Designing a minibinder against OsmC

The starting design is a 66-residue minibinder that lays its first helix against osmotically inducible protein OsmC, from Pseudomonadota. All the structures and binding effects described here are predicted by computation, and none has been measured.

Target sequence: MIKVQKAADGKLKQTIEIGNHQIIADEPVSVGGDDQGPGPTELLQAALGSCTAITVTMVAKRKEMPLKDVRVQVSMEKTADATRFHREIELVGELTAEQREYLLGIANKCPVHKILSGKIEIDTVLQGS

Starting design: SYNGPISEDQYTAFVLYTNMEIEIVQDDLKDPGLSDLERRKLEDALRRAQDNLAEVKRRYAEQLGQ

Modelled complex:
């Protein structure tokens, strides 16, 4: 379970507890925040980027491919009828063209990619007093 | 190697990545150029992943009292 609570020392800043880890989210001053951490949609982009890099790394290792590094850049834009993510992937290593094409396809199988491209249901309840 | 209760975070991550592995192996098995050895290795990997997924789902359900 992820717990999110406003930080006492911030206007919008959130302390986010994830198991034994903690991260901070905030917003820019222009929308009433303190700019003390990434915004929620930037965290969403970070989730896609990190999931992509982790997945490619895991599969390349399992397939014994000579991947030295994976570098991922993610951007997001809202269009009239969708939210569009743009993902740029750099594969560092002595990889063949076939291996590069295979690993590019693996990026599409990362769990966050599958979640974002599938049906999403969000159930909301109000906690009792 | 962990025999204690399965946390929600551990369960979620296991299911997501095991389902990903199954899909990757199923797609790899569609290659008509596979050798008999390569095909057997992929089929064994698929069976192990499916068996592990079913077992972890069963254990987690028992842990929740289902």
């Amino acid at each position: 379970m992820i717990k999110v609570q406003k930080a006492a020392d911030g206007k919008l800043k959130q302390t986010i507890e994830i198991g034994n880890h903690q991260i901070i989210a905030d917003e820019p001053v222009s929308v009433g925040g303190d700019d003390q951490g990434p915004g929620p949609t930037e965290l969403l982009q970070a989730a896609l980027g990190s999931c992509t890099a982790i997945t490619v790394t895991m599969v390349a290792k399992r397939k014994e491919m000579p991947l030295k590094d994976v570098r991922v850049q993610v951007s997001m834009e809202k269009t009239a009828d969708a939210t569009r993510f743009h993902r740029e992937i750099e594969l560092v290593g002595e990889l063949t063209a076939e291996q590069r094409e295979y690993l590019l396809g693996i990026a599409n199988k990362c769990p966050v990619h599958k979640i974002l491209s599938g049906k999403i249901e969000i159930d909301t309840v109000l906690q009792g007093s | 190697s962990y025999n204690g209760p399965i946390s929600e975070d551990q369960y979620t991550a296991f299911v997501l990545y095991t389902n990903m592995e199954i899909e990757i192996v199923q797609d790899d098995l569609k290659d008509p150029g596979l050798s008999d050895l390569e095909r057997r290795k992929l089929e064994d990997a698929l069976r192990r992943a499916q068996d592990n997924l079913a077992e972890v789902k069963r254990r987690y359900a028992e842990q929740l009292g289902q």

Along binder helix 1, Leu16, Tyr17, Met20 and Ile24 form a largely nonpolar stripe that rests on target Ile54, Thr55, Met58, Ile106, Lys109 and Pro111. Acidic residues border it. Binder Glu23 forms salt bridges with target Lys109 and Lys114, and binder Asp27 also pairs with Lys109. Binder Asp28 pairs with target Lys63 while packing against and hydrogen bonding to target Tyr102.

Each candidate is made from, and compared with, the best design so far, called the current lead.

1. The edit I24L is expected to reduce affinity. Binder Ile24, on helix 1, lies against target Ile106 and Lys109, whereas the leucine variant cannot be placed reliably on the target. The two side chains are the same size but branch at different carbons, so shape probably matters here.

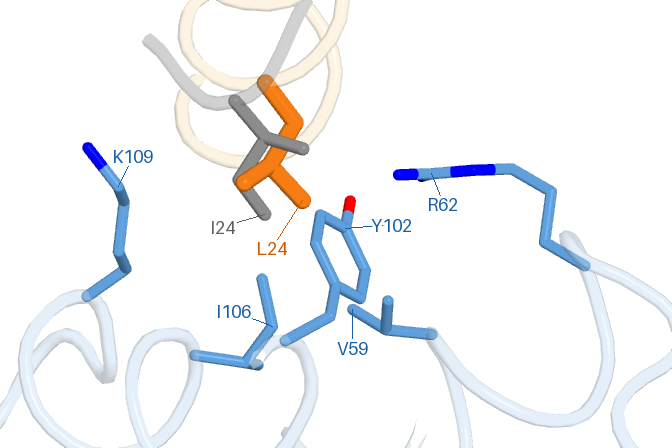
I24L, with the old side chain in gray, the new one in orange, and target residues including Val59, Ile106 and Lys109 in blue. These views use one predicted model apiece and draw its polar contacts as dashes; the text counts only contacts that most of the models share.

2. With E21H, predicted affinity is essentially unchanged. Glu21 on binder helix 1 only grazes target Arg62, and histidine settles against it more fully. A closer contact need not make a better design, and the edit is not kept.

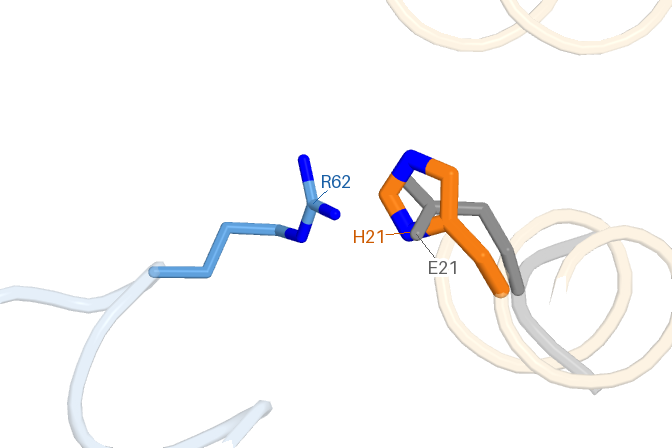
E21H beside target Arg62.

3. The pair Y17V/E21I scores below the current lead. Binder Tyr17 spans target Ile54, Met58 and Pro111, but valine scarcely reaches Met58. Isoleucine at binder position 21 gives up the light contact with target Arg62. Losing the broad aromatic ring is the likelier cause, although this candidate does not separate the edits.

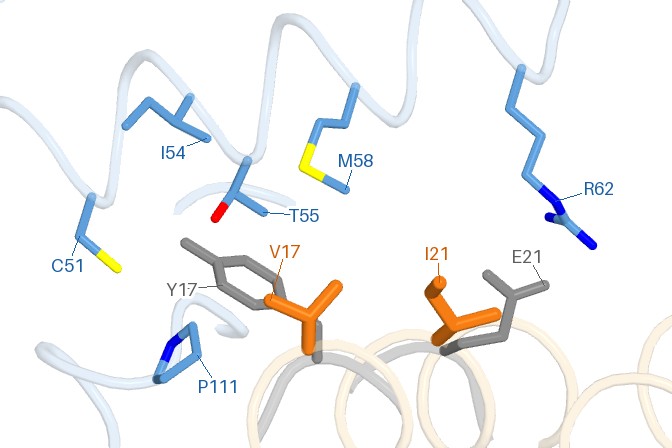
Y17V/E21I with target residues including Ile54, Met58, Arg62 and Pro111.

4. On binder helix 2, A49F is expected to enhance affinity. Alanine makes no lasting contact with the target, while phenylalanine reaches target Arg62. An aromatic face can lie favorably against arginine's flat, positively charged end, which may explain the gain. A49F is carried forward.

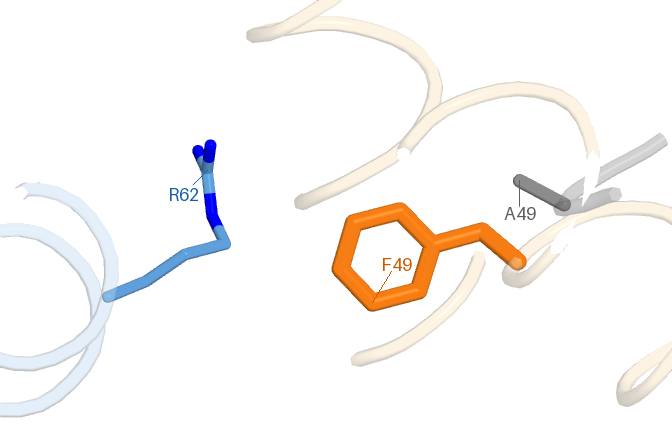
A49F beside target Arg62.

5. I24W is expected to hurt badly. Isoleucine fits against target Ile106 and Lys109, but with tryptophan the modelled complex has no dependable arrangement. The large double ring probably needs more room than this part of the interface offers.

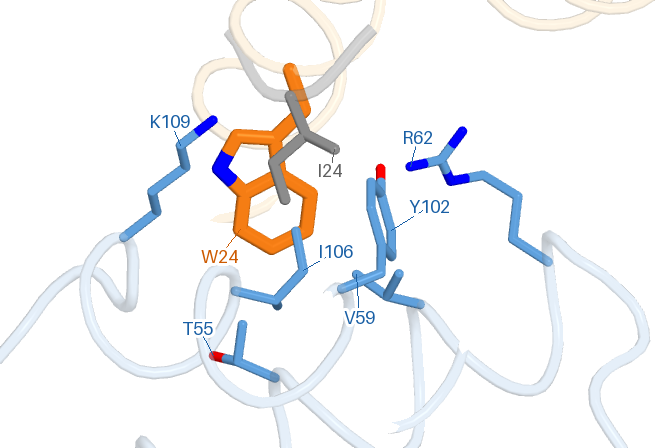
I24W among target residues including Val59, Tyr102, Ile106 and Lys109.

6. I24V scores above the current lead. Valine keeps isoleucine's contacts with target Ile106 and Lys109 and adds Val59. Elsewhere, binder Tyr17 now reaches target Cys51, and binder Met20 reaches target Val59. Trimming one carbon may let the whole helix sit more snugly. The current lead now carries A49F and I24V.

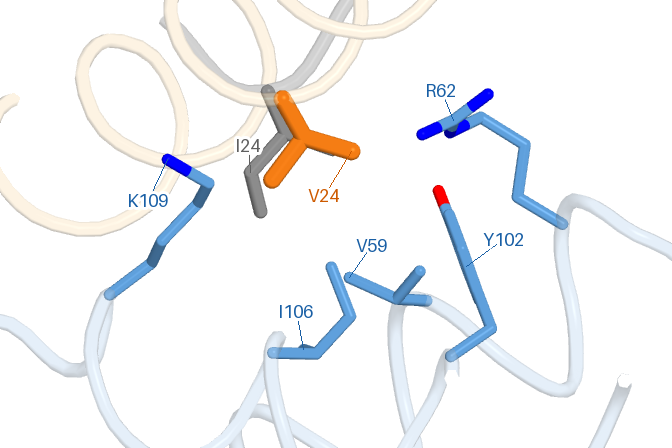
I24V among target residues including Val59, Ile106 and Lys109.

7. V24A makes little predicted difference. Alanine retains the contact with target Lys109 but loses Val59 and Ile106. Since that loss costs so little, valine's advantage over isoleucine may owe more to relief of crowding than to its own added contact. Val24 stays in the binder.

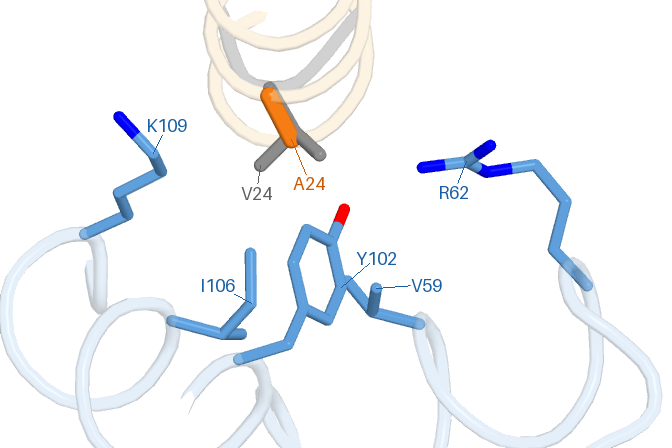
V24A with target residues including Val59, Ile106 and Lys109.

8. The candidate P5V/E43R scores about level with the current lead. Binder position 5 lies in a loop and position 43 in helix 2, and neither engages the target consistently before or after the change. Neither edit is kept.

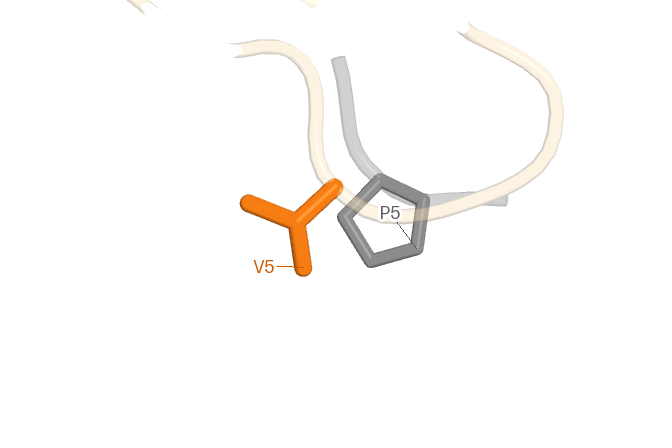
P5V, with no target residue near enough to draw.

9. For L37R, the predicted effect is negligible. Replacing a nonpolar side chain with a charged one is a large chemical change, but neither holds a target contact from this site on binder helix 2. The current lead stands.

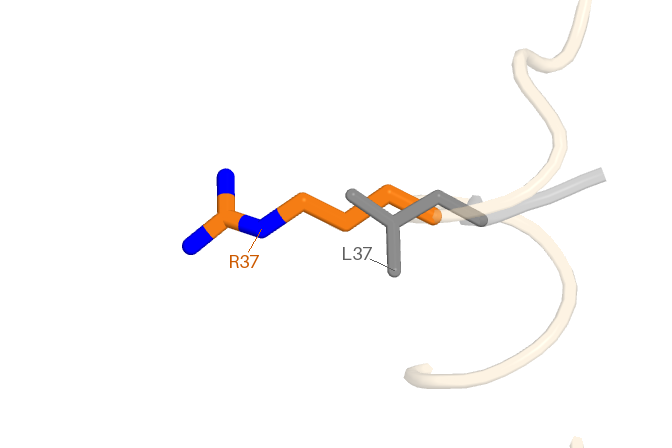
L37R, with no target residue within drawing range.

10. F49W is expected to reduce affinity. Tryptophan does not maintain phenylalanine's contact with target Arg62. Binder Tyr17 also loses target Cys51, although binder Glu23 gains packing against target Lys109. Being aromatic is apparently not enough at position 49, where the larger ring may fit poorly beside the arginine.

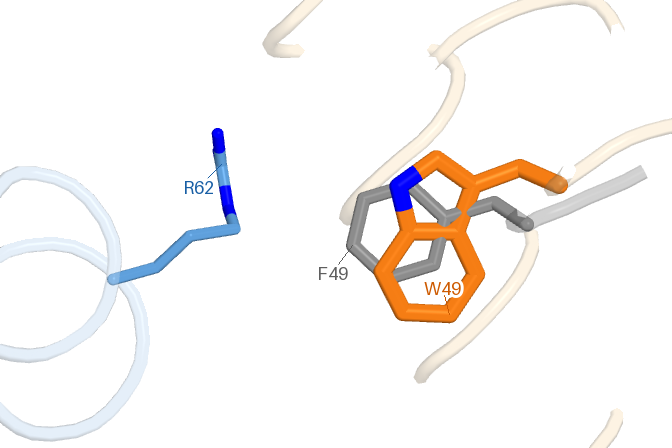
F49W beside target Arg62.

11. Y17T scores far below the current lead. Tyrosine covers target Cys51, Ile54, Met58 and Pro111, and with threonine the binder's placement becomes uncertain. A short polar side chain presumably cannot cover this mostly nonpolar patch. As a single edit, it supports the suspicion that losing the ring hurt candidate 3.

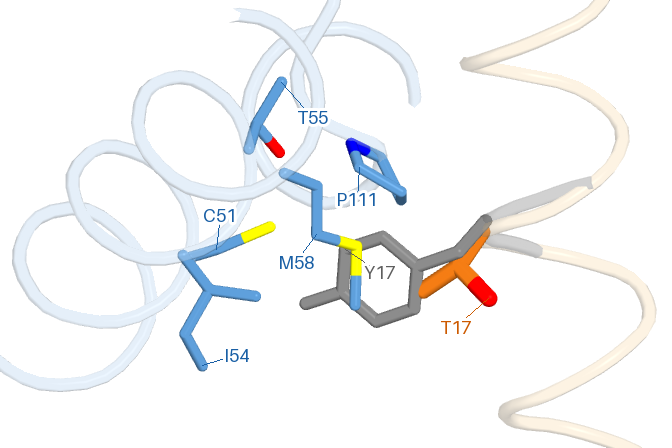
Y17T laid onto the earlier design's pose, with target residues including Cys51, Ile54, Met58 and Pro111.

12. Together, M20K/D28R are expected to reduce affinity sharply. In the current lead, binder Met20 nestles among target Thr55, Val59, Lys109 and Pro111, while binder Asp28 engages target Lys63 and Tyr102. The variant yields no trustworthy bound structure. Both edits bring positive charge toward target lysines, and either or both could be responsible.

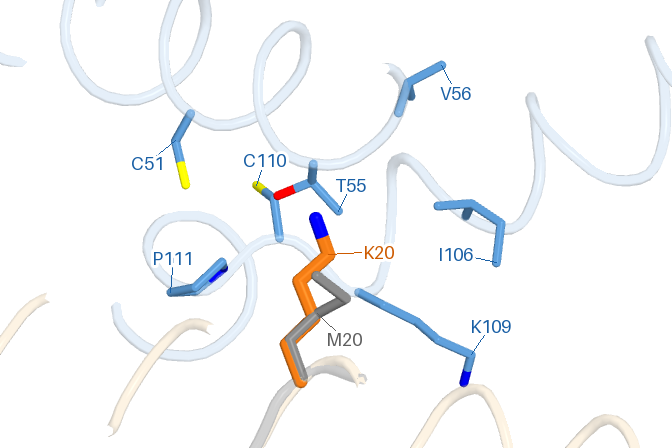
M20K laid onto the earlier design's pose, with target residues including Thr55, Lys109 and Pro111.

13. Y17V/D27E is expected to hurt. Of tyrosine's target partners, valine keeps only Met58. Glutamate preserves the charge of binder Asp27, yet the salt bridge to target Lys109 fades to a glancing contact. Binder Met20 and Glu21 lose their packing on target Val59 and Arg62, respectively, and a hydrogen bond to the backbone of target Met1 passes from binder Glu8 to Asp9. The missing ring probably contributes, and the cost of D27E alone is unknown.

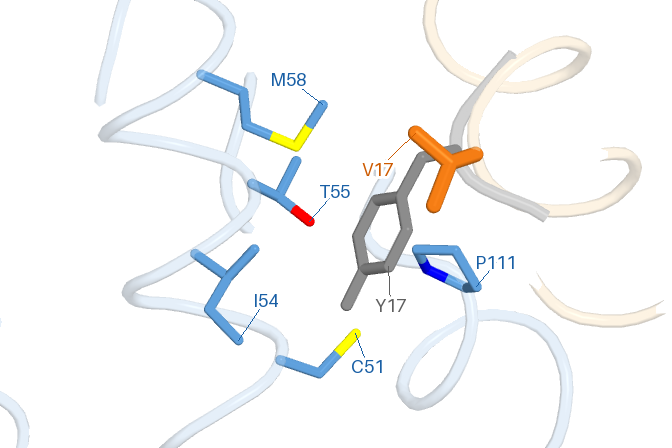
Y17V with target residues including Cys51, Ile54, Met58 and Pro111.

14. With D28L, the design scores far below the current lead. Leucine can form neither aspartate's salt bridge to target Lys63 nor its hydrogen bond to Tyr102, and only brushes target Glu101 and Tyr102. The binder shifts: its Tyr17 trades target Cys51 and Ile54 for Val59 and Arg62, its Glu21 meets target Lys63, and its Glu8 loses the bond to target Met1. This suggests that Asp28 holds the helix in register.

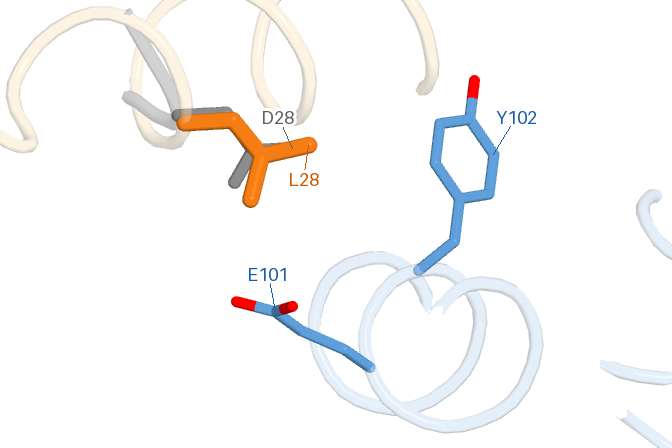
D28L with the old binder laid onto the new pose, beside target Glu101 and Tyr102.

15. V24E is expected to reduce affinity greatly. Glutamate loses target Val59 but still lies against Ile106 and Lys109, and even adds a hydrogen bond to Tyr102 and a salt bridge to Lys109. Meanwhile, binder Asp28 stops packing against target Tyr102. The new bonds probably cannot repay the cost of drawing a charge out of water into a tight, partly nonpolar site.

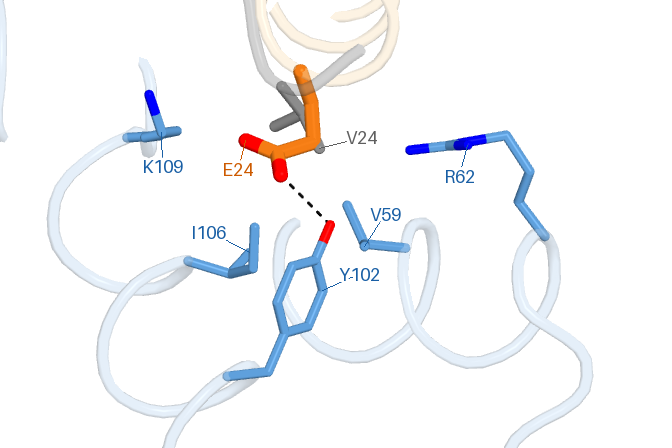
V24E among target residues including Val59, Tyr102, Ile106 and Lys109.

16. D9N leaves predicted affinity about where it was. Early in binder helix 1, aspartate skims target Ile18 and Gly19, and asparagine skims target Met1 and Gly19. Removing the charge alone seems to achieve little, and the edit is not kept.

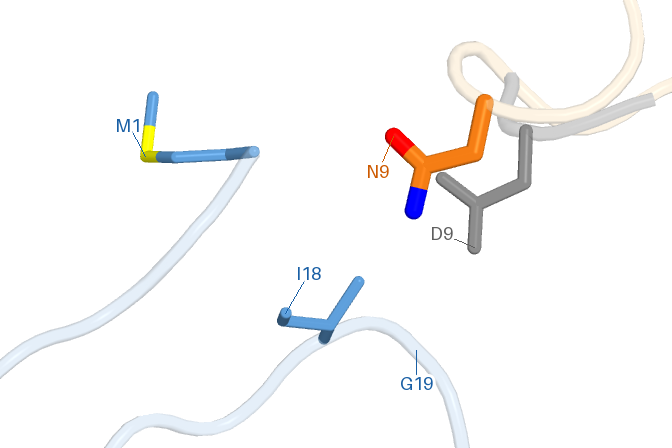
D9N near target Met1, Ile18 and Gly19.

17. The combination E8I/M20L is expected to hurt severely. Isoleucine cannot replace the hydrogen bond from binder Glu8 to the backbone of target Met1. Leucine keeps target Thr55 and Lys109 but loses Val59 and Pro111, and binder Tyr17 loses target Cys51. Methionine's longer, flexible chain may follow this surface better, but the loss cannot be assigned to one edit.

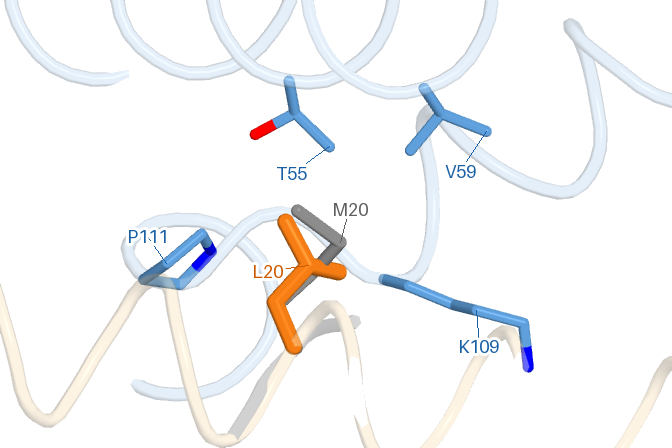
M20L with target Thr55, Val59, Lys109 and Pro111.

18. Q50K scores much like the current lead and is not carried forward. Although it neighbors Phe49 on binder helix 2, position 50 has no persistent target contact as either glutamine or lysine. Adjacent residues in a helix point in different directions.

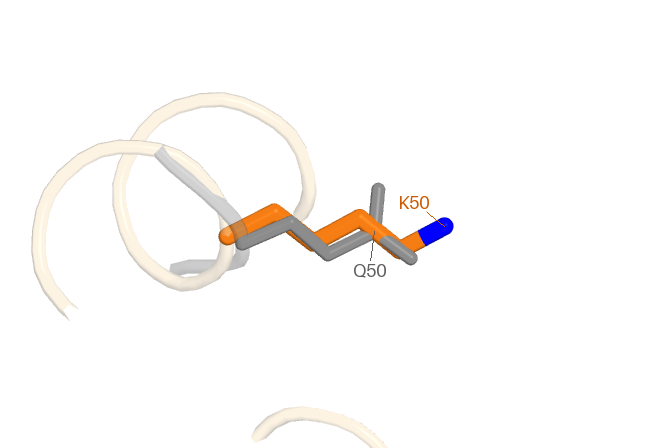
Q50K, with no target residue close enough to show.

19. D9L/L42N is expected to enhance affinity. Leucine at binder position 9 packs against target Ile18, which aspartate only skimmed. On binder helix 2, Asn42 lightly touches target Arg62 and Lys63, where Leu42 had no regular contact. The nonpolar pairing with Ile18 is a plausible source of the gain, but neither edit is tested alone. Both are carried forward.

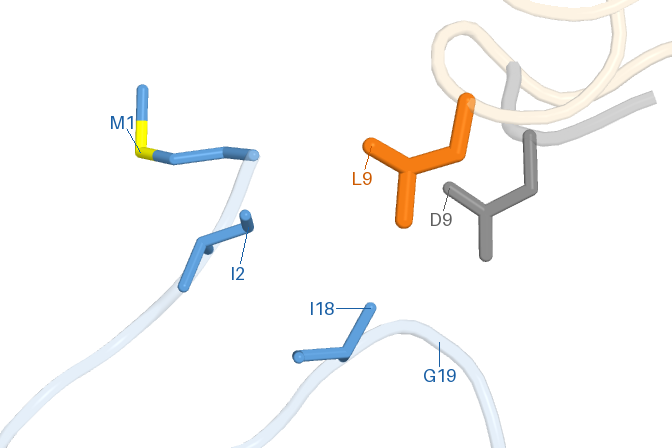
D9L near target Met1, Ile2, Ile18 and Gly19.

Candidate 19 is the best design overall. It carries D9L/I24V/L42N/A49F, scores far above the starting design, and has a confidently predicted interface.

Final design: SYNGPISELQYTAFVLYTNMEIEVVQDDLKDPGLSDLERRKNEDALRRFQDNLAEVKRRYAEQLGQ

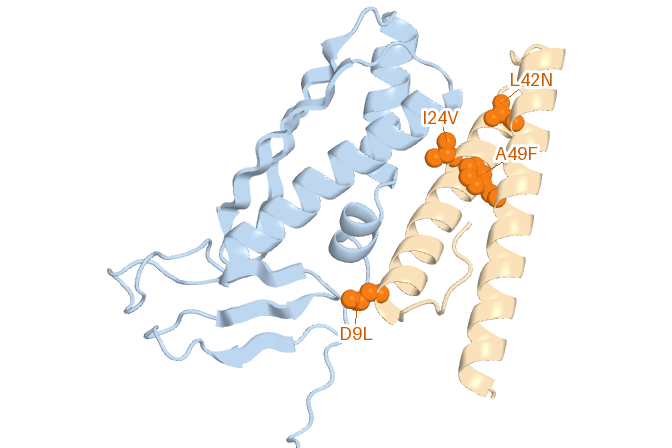
The final complex, with the target in pale blue, the binder in pale orange, and side chains that differ from the start as orange spheres.

Against this target, the predictions favor a helix with a nonpolar center and acidic edges. In the center, they favor a broad ring at binder position 17, where tyrosine covers target Cys51, Ile54, Met58 and Pro111, with Leu16 and Met20 alongside. Binder position 24 suits a small nonpolar residue, valine or alanine. At the edges, binder Asp28 has the clearest support, engaging target Lys63 and Tyr102. Binder Glu23 and Asp27 meet target Lys109, Glu21 pairs with target Arg62, and Glu8 bonds to the backbone of target Met1. The predictions also favor phenylalanine at binder position 49, against target Arg62, and binder Leu9 and Asn42 taken together.

The changes they disfavor in the binder are a short side chain at 17; leucine, tryptophan or glutamate at 24; loss of the acid at 28; and tryptophan at 49. Replacing Met20 also looks risky, though that evidence comes only from paired edits. Edits at positions that stay clear of the target are expected to do little.